Designing an antibody Fv against a Hydrogenophaga single-stranded DNA-binding protein

The target is single-stranded DNA-binding protein from Hydrogenophaga sp.: MNNVIVIQRHAHLAGAVKLEFVKGREGQLARAVLTAISNQYRGRGEEREERSIAIRWTLWGTQAEHAAEYLGKGSHVNLLGRVHNTQYQDSEGREVHGLEFTAEDIDYLDSKAKREARRARHSAHSAHNQARSKRQPAHA

The starting Fv, with each chain numbered sequentially, is: VH: QVQLQQSDAELVKPGASVKISCKASGYTSPVIFIHWAKQKPEQGLEWIGYIVLQFGVTKYNEKFKGKATLTADKSSSTAYMQLNSLTSEDSAVYFCKRGIKSHWGQGTTLTVSS VL: DIQMTQSPASLSVSVGETVTITCRASENVNRNVAWYQQKQGKSPQLLVYAAKNLGDGVPSRFSGSGSGTQYSLKINSLQSEDFGSYYCQHHNSHPWTFGGGTRLEIK

A model of the two together, with the target as the first chain:
């Protein structure tokens, strides 16, 4: 029982949940993929820096169905799950190694009011970051 | 804004079949679940199953296998539920709804009477 | 099948009171619980999903809570439009099942 456990707290989805149905033992089984971004602040005050960590989570069954229904870009969640090694060969026969994160539990943190407030803050934050990176606003 | 419009009330004889429709409009999601539920007076709500419009995938409450058949027409954004071998126990209001977060349809009353 | 035992079956209360309705699941439903309001002759309306998340347009006087097998819906400062029937539902696994309902009436 020595699985590596991953907890990603206060994450936001980078995009839509991608849902598919694959063959399972008892017919069609739902599989969903989503990318969740969490931030860690370094420093203090209003000028503290943000570091983003993105994890691509795979979900199965009822969990996948719920994620596809409930979640979309910017949704606020906590995720708990596992990670395991993956290995496959590309079109040229080369081995590709990676990690697959499988969610076992998702805590849905959004309300409509919270989501709309976060969207307003996210838009302001993106505009701020864009202005700083370009020296002059490239936006209205 | 998403709307679910169900077909009109039905009065049918025992042994017949009926097909109830649920048309979704105003929806832009790439995945739409349409769930069906039965409500009899004073017996509360029972979940029948769902169909996913884009994939045609269904799940049924075992209690309703053989009684209900769920289908969909993606081009018209319409889900259908066929109820077979009707008896008085099938008299109820039937609702469709999208997944958990969404609105319910207005309901379709089915009366099975000899 | 998971059974949802909802209580109370009915309440007679006055506008302005605070009401709590409870549901007990026969096994852990992992916060996959929804609450609905239904007016007589109308469709059910979502109040809460995933135990604590308010549905779109639901007033903040409604709140959901719970974990494991125990779940509650709370209505603070009851308004005249809040009278009707309330149902809990689990969506943890199939089949989904509903509580028996709570009829909330004006005292």
């Amino acid at each position: 029982m020595n699985n590596v456990i991953v907890i990603q707290r206060h994450a936001h989805l980078a995009g839509a949940v991608k849902l598919e149905f694959v063959k399972g033992r008892e017919g069609q089984l739902a599989r969903a993929v989503l990318t969740a971004i969490s931030n860690q602040y370094r420093g203090r005050g209003e000028e503290r820096e943000e570091r983003s960590i993105a994890i691509r989570w795979t979900l199965w069954g009822t969990q996948a169905e719920h994620a596809a229904e409930y979640l979309g870009k910017g949704s606020h969640v906590n995720l708990l799950g596992r990670v395991h090694n993956t290995q496959y060969q590309d079109s040229e026969g080369r081995e590709v190694h990676g990690l697959e994160f499988t969610a076992e539990d998702i805590d849905y943190l959004d309300s409509k009011a919270k989501r709309e407030a976060r969207r307003a803050r996210h838009s302001a934050h993106s505009a701020h970051n864009q202005a700083r990176s370009k020296r002059q606003p490239a936006h209205a | 804004q998403v709307q679910l419009q169900q077909s009109d009330a039905e009065l049918v004889k025992p042994g017949a079949s009926v097909k109830i429709s649920c048309k979704a409009s105003g929806y832009t999601s790439p995945v739409i679940f349409i769930h069906w539920a039965k409500q009899k007076p004073e017996q509360g709500l029972e979940w029948i199953g769902y169909i996913v419009l884009q994939f045609g995938v269904t799940k049924y409450n075992e209690k309703f296998k053989g009684k209900a058949t769920l289908t969909a027409d993606k081009s018209s954004s319409t889900a259908y539920m066929q109820l077979n071998s009707l008896t008085s126990e099938d008299s109820a209001v039937y609702f469709c709804k999208r997944g958990i977060k969404s609105h319910w349809g207005q309901g379709t009353t089915l009366t099975v009477s000899s | 099948d998971i059974q949802m035992t909802q209580s109370p079956a009915s309440l007679s209360v006055s506008v302005g009171e605070t009401v709590t309705i409870t549901c007990r699941a026969s096994e852990n439903v992992n916060r996959n619980v929804a609450w609905y309001q239904q007016k007589q002759g109308k469709s059910p309306q979502l109040l809460v999903y995933a135990a604590k998340n308010l549905g779109d347009g639901v007033p903040s006087r409604f709140s959901g809570s719970g974990s494991g097998t125990q779940y509650s819906l709370k209505i603070n400062s009851l308004q005249s439009e809040d009278f009707g029937s309330y149902y809990c539902q689990h969506h943890n696994s199939h089949p989904w099942t509903f509580g028996g309902g709570t009829r909330l009436e004006i005292k």

Nothing here was measured; all structures and effects on binding are computed predictions.

The first variant is heavy-chain G99→D + light-chain A50→V, and predicted binding drops. In the parent sequence, meaning the best design so far, the glycine grazes target E69 and the alanine rests on target Y108. The variant cannot be placed reliably on the target, so neither substitution can be singled out, and both are discarded.

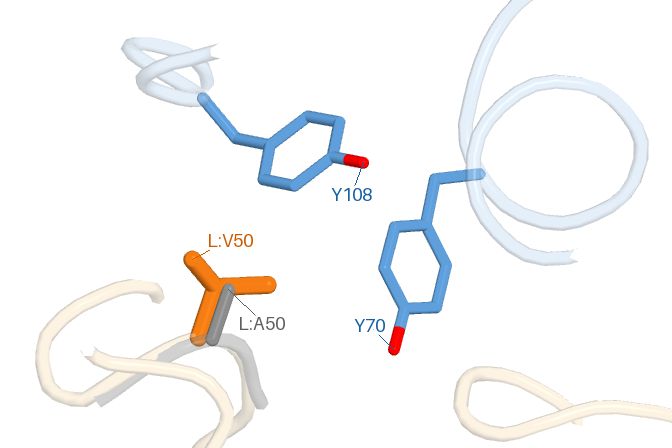
Light-chain A50→V is overlaid on the parent pose near target Y70 and Y108, with the old side chain gray, the new one orange and target residues blue. In every panel, a dashed line is a polar contact in that particular model; a bond that most other predictions lack is treated as absent in the text.

Heavy-chain K59→R + light-chain R31→K + light-chain D56→L + light-chain S93→V is expected to bind less tightly than the parent sequence. Light-chain R31 starts with a salt bridge to target D105, while the other three only brush target Q28, K112 and T62, respectively. No dependable pose emerges to show whether lysine preserves that bridge, and the parent stays.

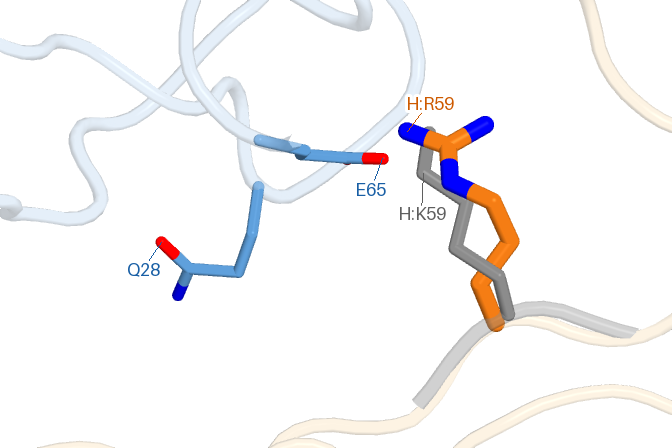
Heavy-chain K59→R is overlaid on the parent pose beside target Q28 and E65.

Bottom line on light-chain N92→K: poorer predicted binding. The asparagine hardly reaches target T62, and the lysine variant has no trustworthy pose, so the contacts leave this loss unexplained.

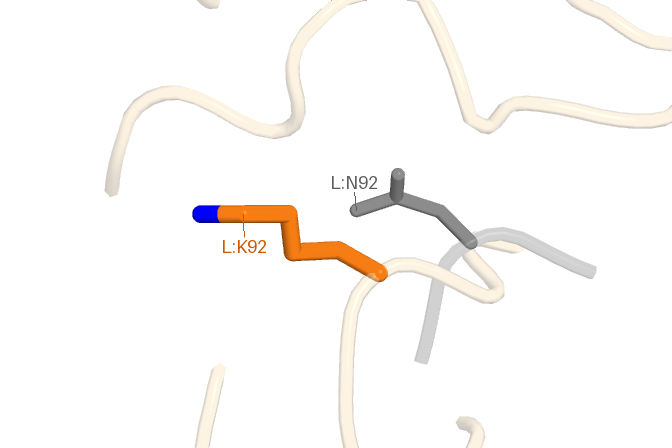
Light-chain N92→K is shown, with no target residue near enough to draw.

With light-chain Y49→L in place, modelled binding is weaker than for the parent sequence. This framework tyrosine lies against target Y70. Losing an aromatic partner for that ring may be the cost, but the variant's placement is too uncertain to say. The starting design remains the parent.

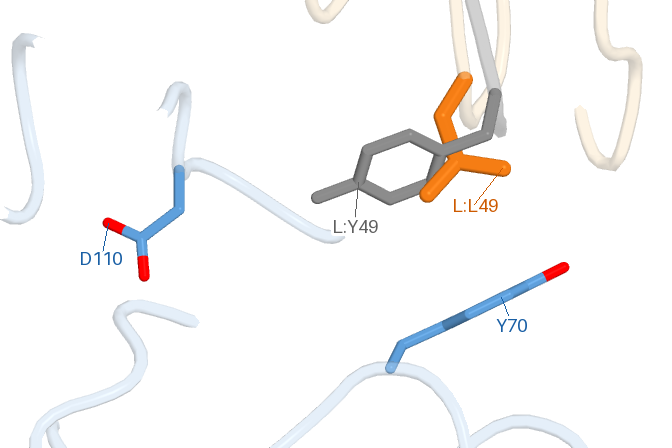
Light-chain Y49→L is overlaid on the parent pose near target Y70 and D110.

Given heavy-chain V57→T + light-chain A50→F, predicted binding rises. In CDR-H2, threonine keeps valine's contacts with target F21 and Q28. In CDR-L2, where alanine reached only target Y108, phenylalanine spans target H66, Y70 and Y108. The pose also shifts: heavy-chain F33 meets target E69, heavy-chain I100 meets target H66, and heavy-chain G99 gains a backbone hydrogen bond to target E69 as heavy-chain K101 loses one. Filling an aromatic patch is a plausible explanation, though neither substitution is tested alone. Both are carried forward.

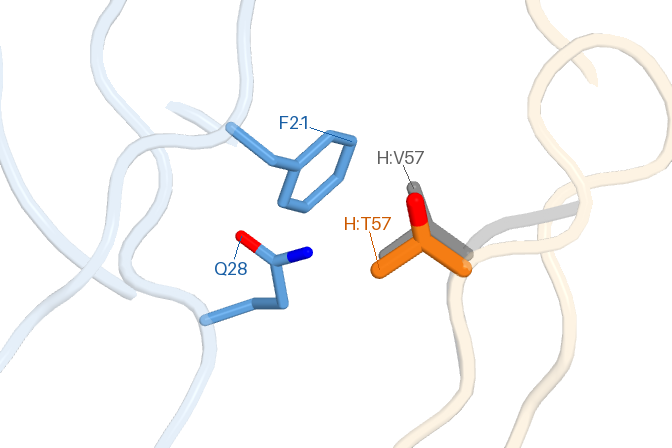
Heavy-chain V57→T is shown by target F21 and Q28, with the old binder overlaid on the new pose.

Taken alone, heavy-chain I100→V is predicted to bind about as tightly as the parent sequence. This CDR-H3 isoleucine contacts target H66 and makes a backbone hydrogen bond to target E69, whereas valine directs both kinds of contact to target Y70. The trade appears even, and isoleucine stays.

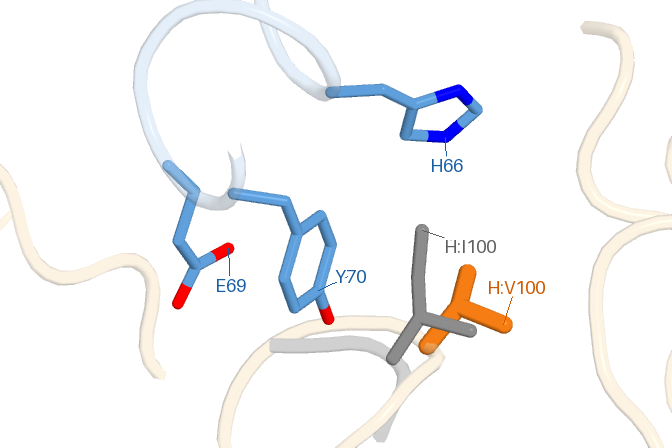
Heavy-chain I100→V is shown with target H66, E69 and Y70.

Bottom line on heavy-chain K59→Q: computed binding is essentially unaffected. Both side chains hydrogen-bond to the backbone of target Q28, an interaction that needs no positive charge. Lysine is retained.

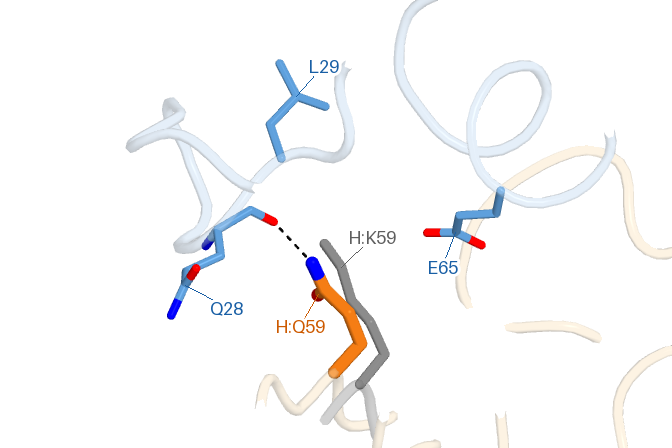
Heavy-chain K59→Q appears beside target Q28, L29 and E65.

With light-chain W96→F in place, predicted binding is much stronger than for the parent sequence. The CDR-L3 tryptophan only skims target H66, but phenylalanine sits against both target T62 and H66. The smaller ring probably fits this helical surface better. Heavy-chain T57 loses its packing against target Q28, yet the net gain is large and belongs to this one substitution. The variant becomes the parent.

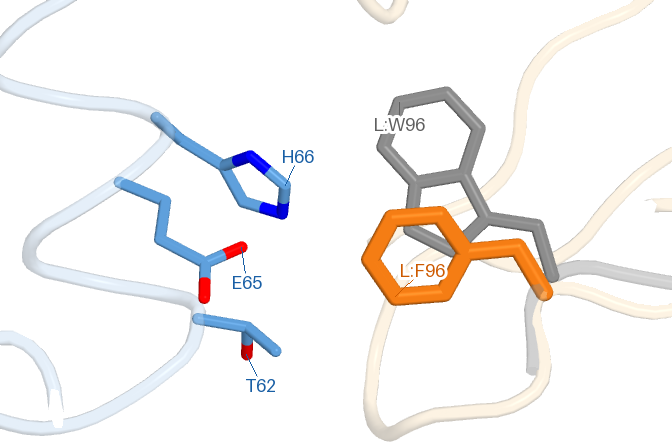
Light-chain W96→F is shown with target T62, E65 and H66.

Given heavy-chain V31→E + heavy-chain T57→L + light-chain Y49→H + light-chain D56→N, predicted binding drops sharply. In the parent, heavy-chain T57 contacts target F21, and light-chain D56 lies against target K112 and forms a salt bridge with target R115. Heavy-chain V31 just grazes target L19, as light-chain Y49 does target D110 and R115. Asparagine cannot keep the salt bridge, and glutamate brings charge near a leucine, but without a reliable pose these are only possible causes.

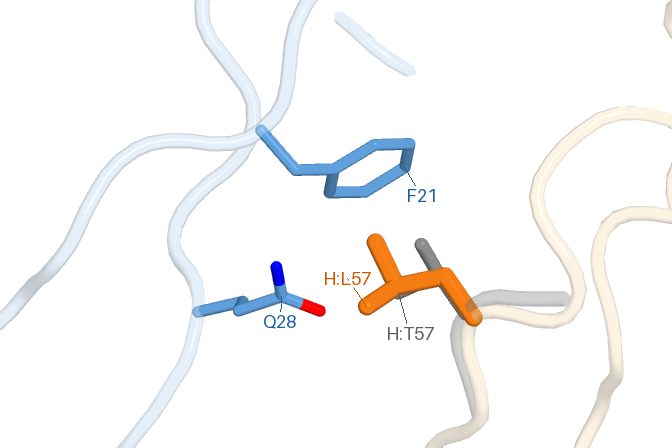
Heavy-chain T57→L is overlaid on the parent pose by target F21 and Q28.

The heavy-chain Y50→F + light-chain F50→P variant is expected to bind less tightly than the parent sequence. The heavy-chain ring still rests on target E65 but lacks the hydroxyl for a hydrogen bond. Proline gives up the light-chain contacts with target H66, Y70 and Y108, and light-chain H91 also loses its hold on target H66. Either substitution could account for the decline, and neither is kept.

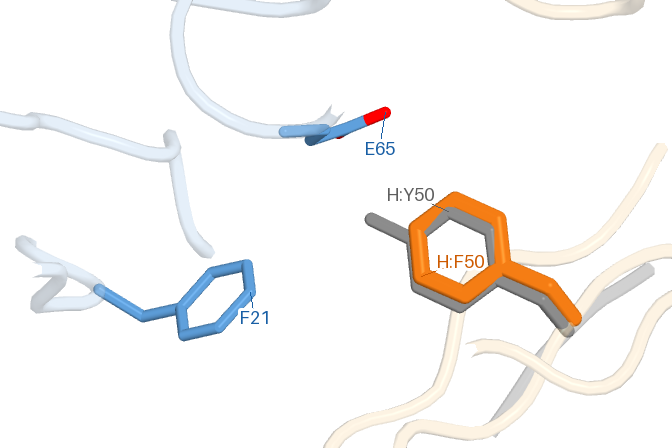
Heavy-chain Y50→F appears beside target F21 and E65.

Bottom line on heavy-chain G99→K + light-chain K52→H: poorer modelled binding. The CDR-H3 glycine's backbone hydrogen bond to target E69 gives way to lysine packing against that residue, with no salt bridge despite the opposite charges. Light-chain K52 has no stable contact in the parent, and histidine merely brushes target Y108. Heavy-chain T57 regains target Q28, but the lost hydrogen bond may matter more.

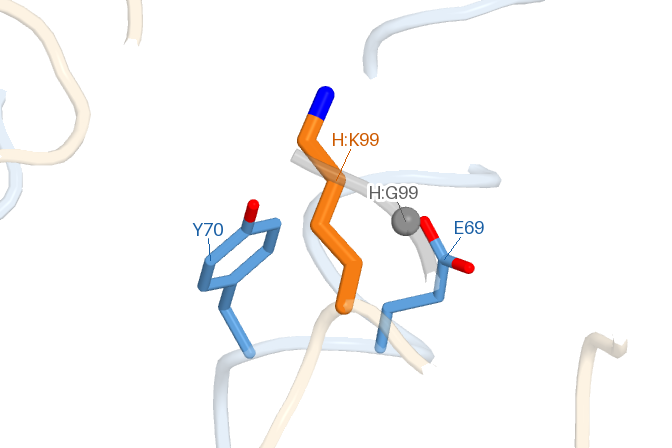
Heavy-chain G99→K is shown with target E69 and Y70.

With heavy-chain F33→Y + heavy-chain Y50→R + light-chain Y49→H + light-chain D56→S in place, predicted binding is far weaker than for the parent sequence. Light-chain Y49 is marginal in the parent, but heavy-chain F33 lies across target L19, F21, E65 and E69, heavy-chain Y50 hydrogen-bonds to target E65, and light-chain D56 pairs with target R115. Disturbing these together may be too much, although there is no credible pose to show what gives way.

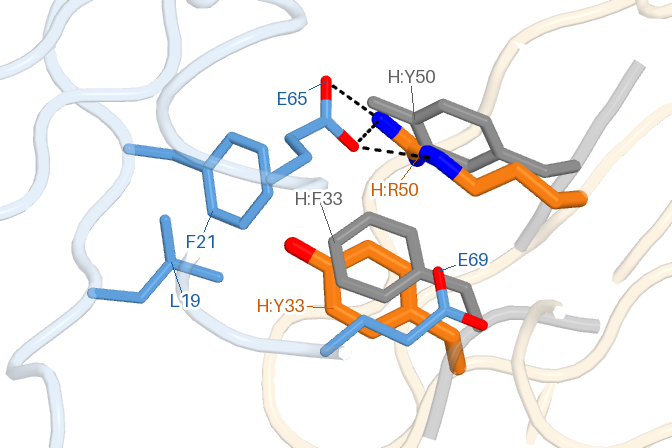
Heavy-chain F33→Y + heavy-chain Y50→R is shown with target L19, F21, E65 and E69.

Given heavy-chain G99→E, computed binding drops. The backbone hydrogen bond to target E69 survives, and glutamate adds packing and a hydrogen bond with target Y70, but it also puts a negative charge beside target E69. Repulsion may contribute. Since the lysine variant also lost ground, as did the aspartate one, the broader inference is that this position prefers glycine's small size or flexibility.

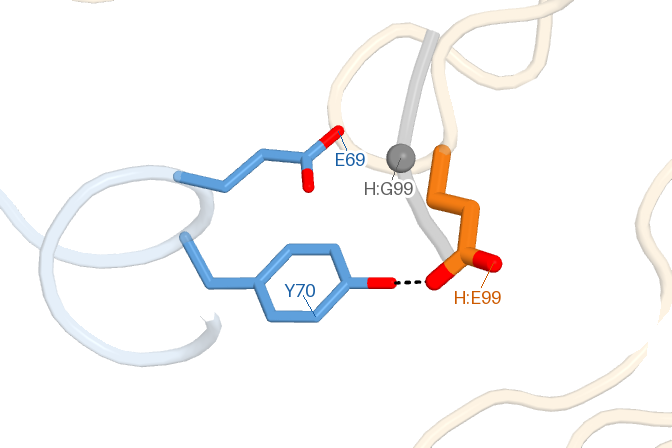
Heavy-chain G99→E is shown by target E69 and Y70, with the old binder overlaid on the new pose.

Taken alone, light-chain H94→Y is predicted to bind about as tightly as the parent sequence. Either ring in this CDR-L3 position contacts target T62 and hydrogen-bonds to target E65, so they seem to do the same job. Heavy-chain T57 gains packing and a hydrogen bond with target Q28 without evident benefit, and histidine stays.

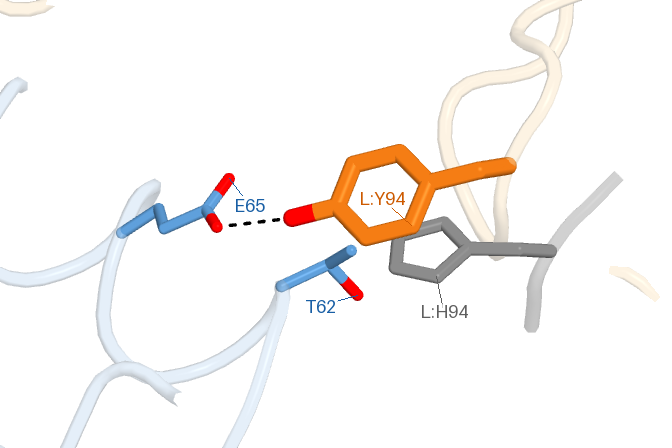
Light-chain H94→Y appears beside target T62 and E65.

Bottom line on heavy-chain Y50→M + heavy-chain R98→H + light-chain R31→P + light-chain F96→H: poorer predicted binding. Heavy-chain position 98 stays at the fringe of target E69, while the others disengage. Methionine loses target E65, proline loses the salt bridge to target D105, and light-chain H96 loses target T62 and H66. Light-chain H94 also lets go of target T62 and E65, and heavy-chain I100 moves from target Y70 to E69. The cost is plausibly shared among these losses.

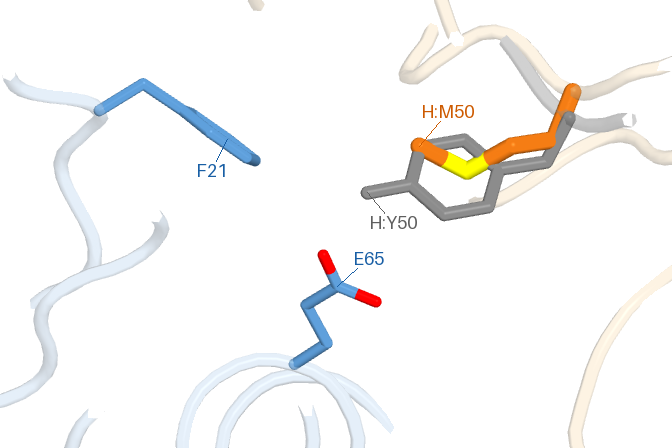
Heavy-chain Y50→M is shown with target F21 and E65.

With heavy-chain Y50→I + heavy-chain K59→R in place, modelled binding is far weaker than for the parent sequence. Arginine preserves the hydrogen bond to the backbone of target Q28, but isoleucine keeps neither tyrosine's packing nor its hydrogen bond with target E65. Light-chain H94 loses its own bond to that glutamate and light-chain H91 its packing against target H66, although heavy-chain I100 gains a backbone bond to target E69. The missing tyrosine is the likelier cause, but it is not isolated.

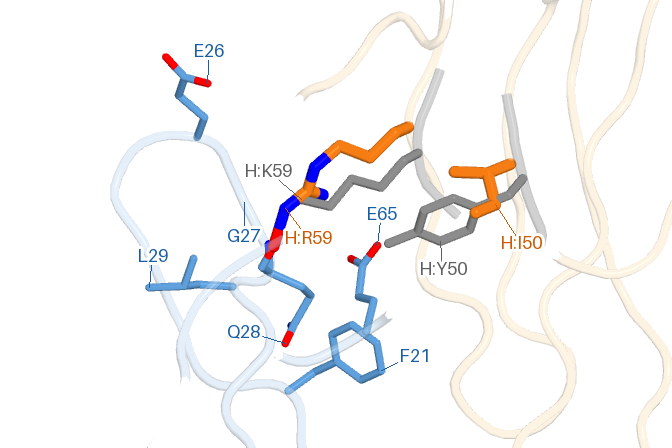
Heavy-chain Y50→I + heavy-chain K59→R is shown with target residues including F21, Q28 and E65.

Given heavy-chain F33→W + light-chain Y49→L + light-chain H91→Q + light-chain N92→K, predicted binding rises, and all four are kept. In CDR-H1, tryptophan retains target L19, E65 and E69 but not F21. Leucine settles against target Y70, where tyrosine had been only skimming target D110 and R115. Glutamine keeps the backbone hydrogen bond to target H66 without histidine's packing, and lysine keeps the one to target T62.

Elsewhere, heavy-chain T57 gains packing and a hydrogen bond with target Q28, heavy-chain F55 leaves target L19, and heavy-chain I100 leaves target Y70 while taking over the backbone bond to target E69 from heavy-chain G99. No single contact explains the gain. Light-chain Y49→L and N92→K each hurt the starting design's prediction, so their effects may depend on context or be outweighed here.

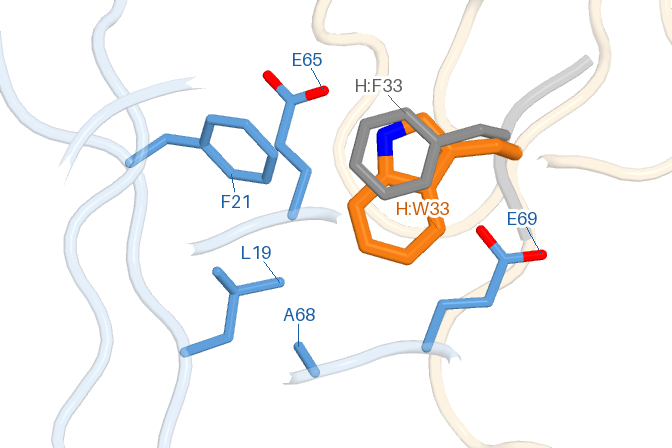
Heavy-chain F33→W is shown with target L19, F21, E65, A68 and E69.

The best design overall carries heavy-chain F33→W + V57→T and light-chain Y49→L + A50→F + H91→Q + N92→K + W96→F, and is predicted to bind far better than the start: VH: QVQLQQSDAELVKPGASVKISCKASGYTSPVIWIHWAKQKPEQGLEWIGYIVLQFGTTKYNEKFKGKATLTADKSSSTAYMQLNSLTSEDSAVYFCKRGIKSHWGQGTTLTVSS VL: DIQMTQSPASLSVSVGETVTITCRASENVNRNVAWYQQKQGKSPQLLVLFAKNLGDGVPSRFSGSGSGTQYSLKINSLQSEDFGSYYCQHQKSHPFTFGGGTRLEIK

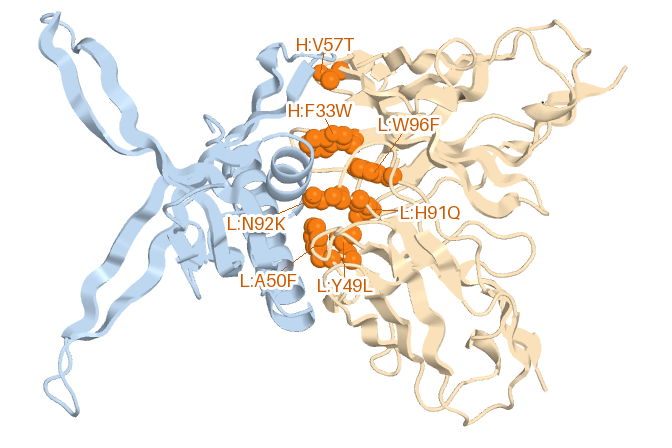
The final complex shows the target in pale blue and the binder in pale orange, with side chains that differ from the start as orange spheres.

For this target, the predictions favor well-fitted aromatic rings around the helical surface bearing target T62, E65, H66, E69 and Y70. The clearest case is phenylalanine rather than tryptophan at light-chain 96. With support only from combined substitutions, they also favor phenylalanine at light-chain 50 across target H66, Y70 and Y108, a large hydrophobic ring at heavy-chain 33, and tyrosine at heavy-chain 50 to hydrogen-bond with target E65.

Around that core, the favored design covers target F21 with heavy-chain V52, F55 and T57, and meets target D105 and D107 with the positive charges of light-chain R31 and K52. There is latitude for glutamine at heavy-chain 59, valine at heavy-chain 100 and tyrosine at light-chain 94. The predictions argue against a charged side chain of either sign at heavy-chain 99, and against giving up heavy-chain Y50, since every variant lacking it fares worse.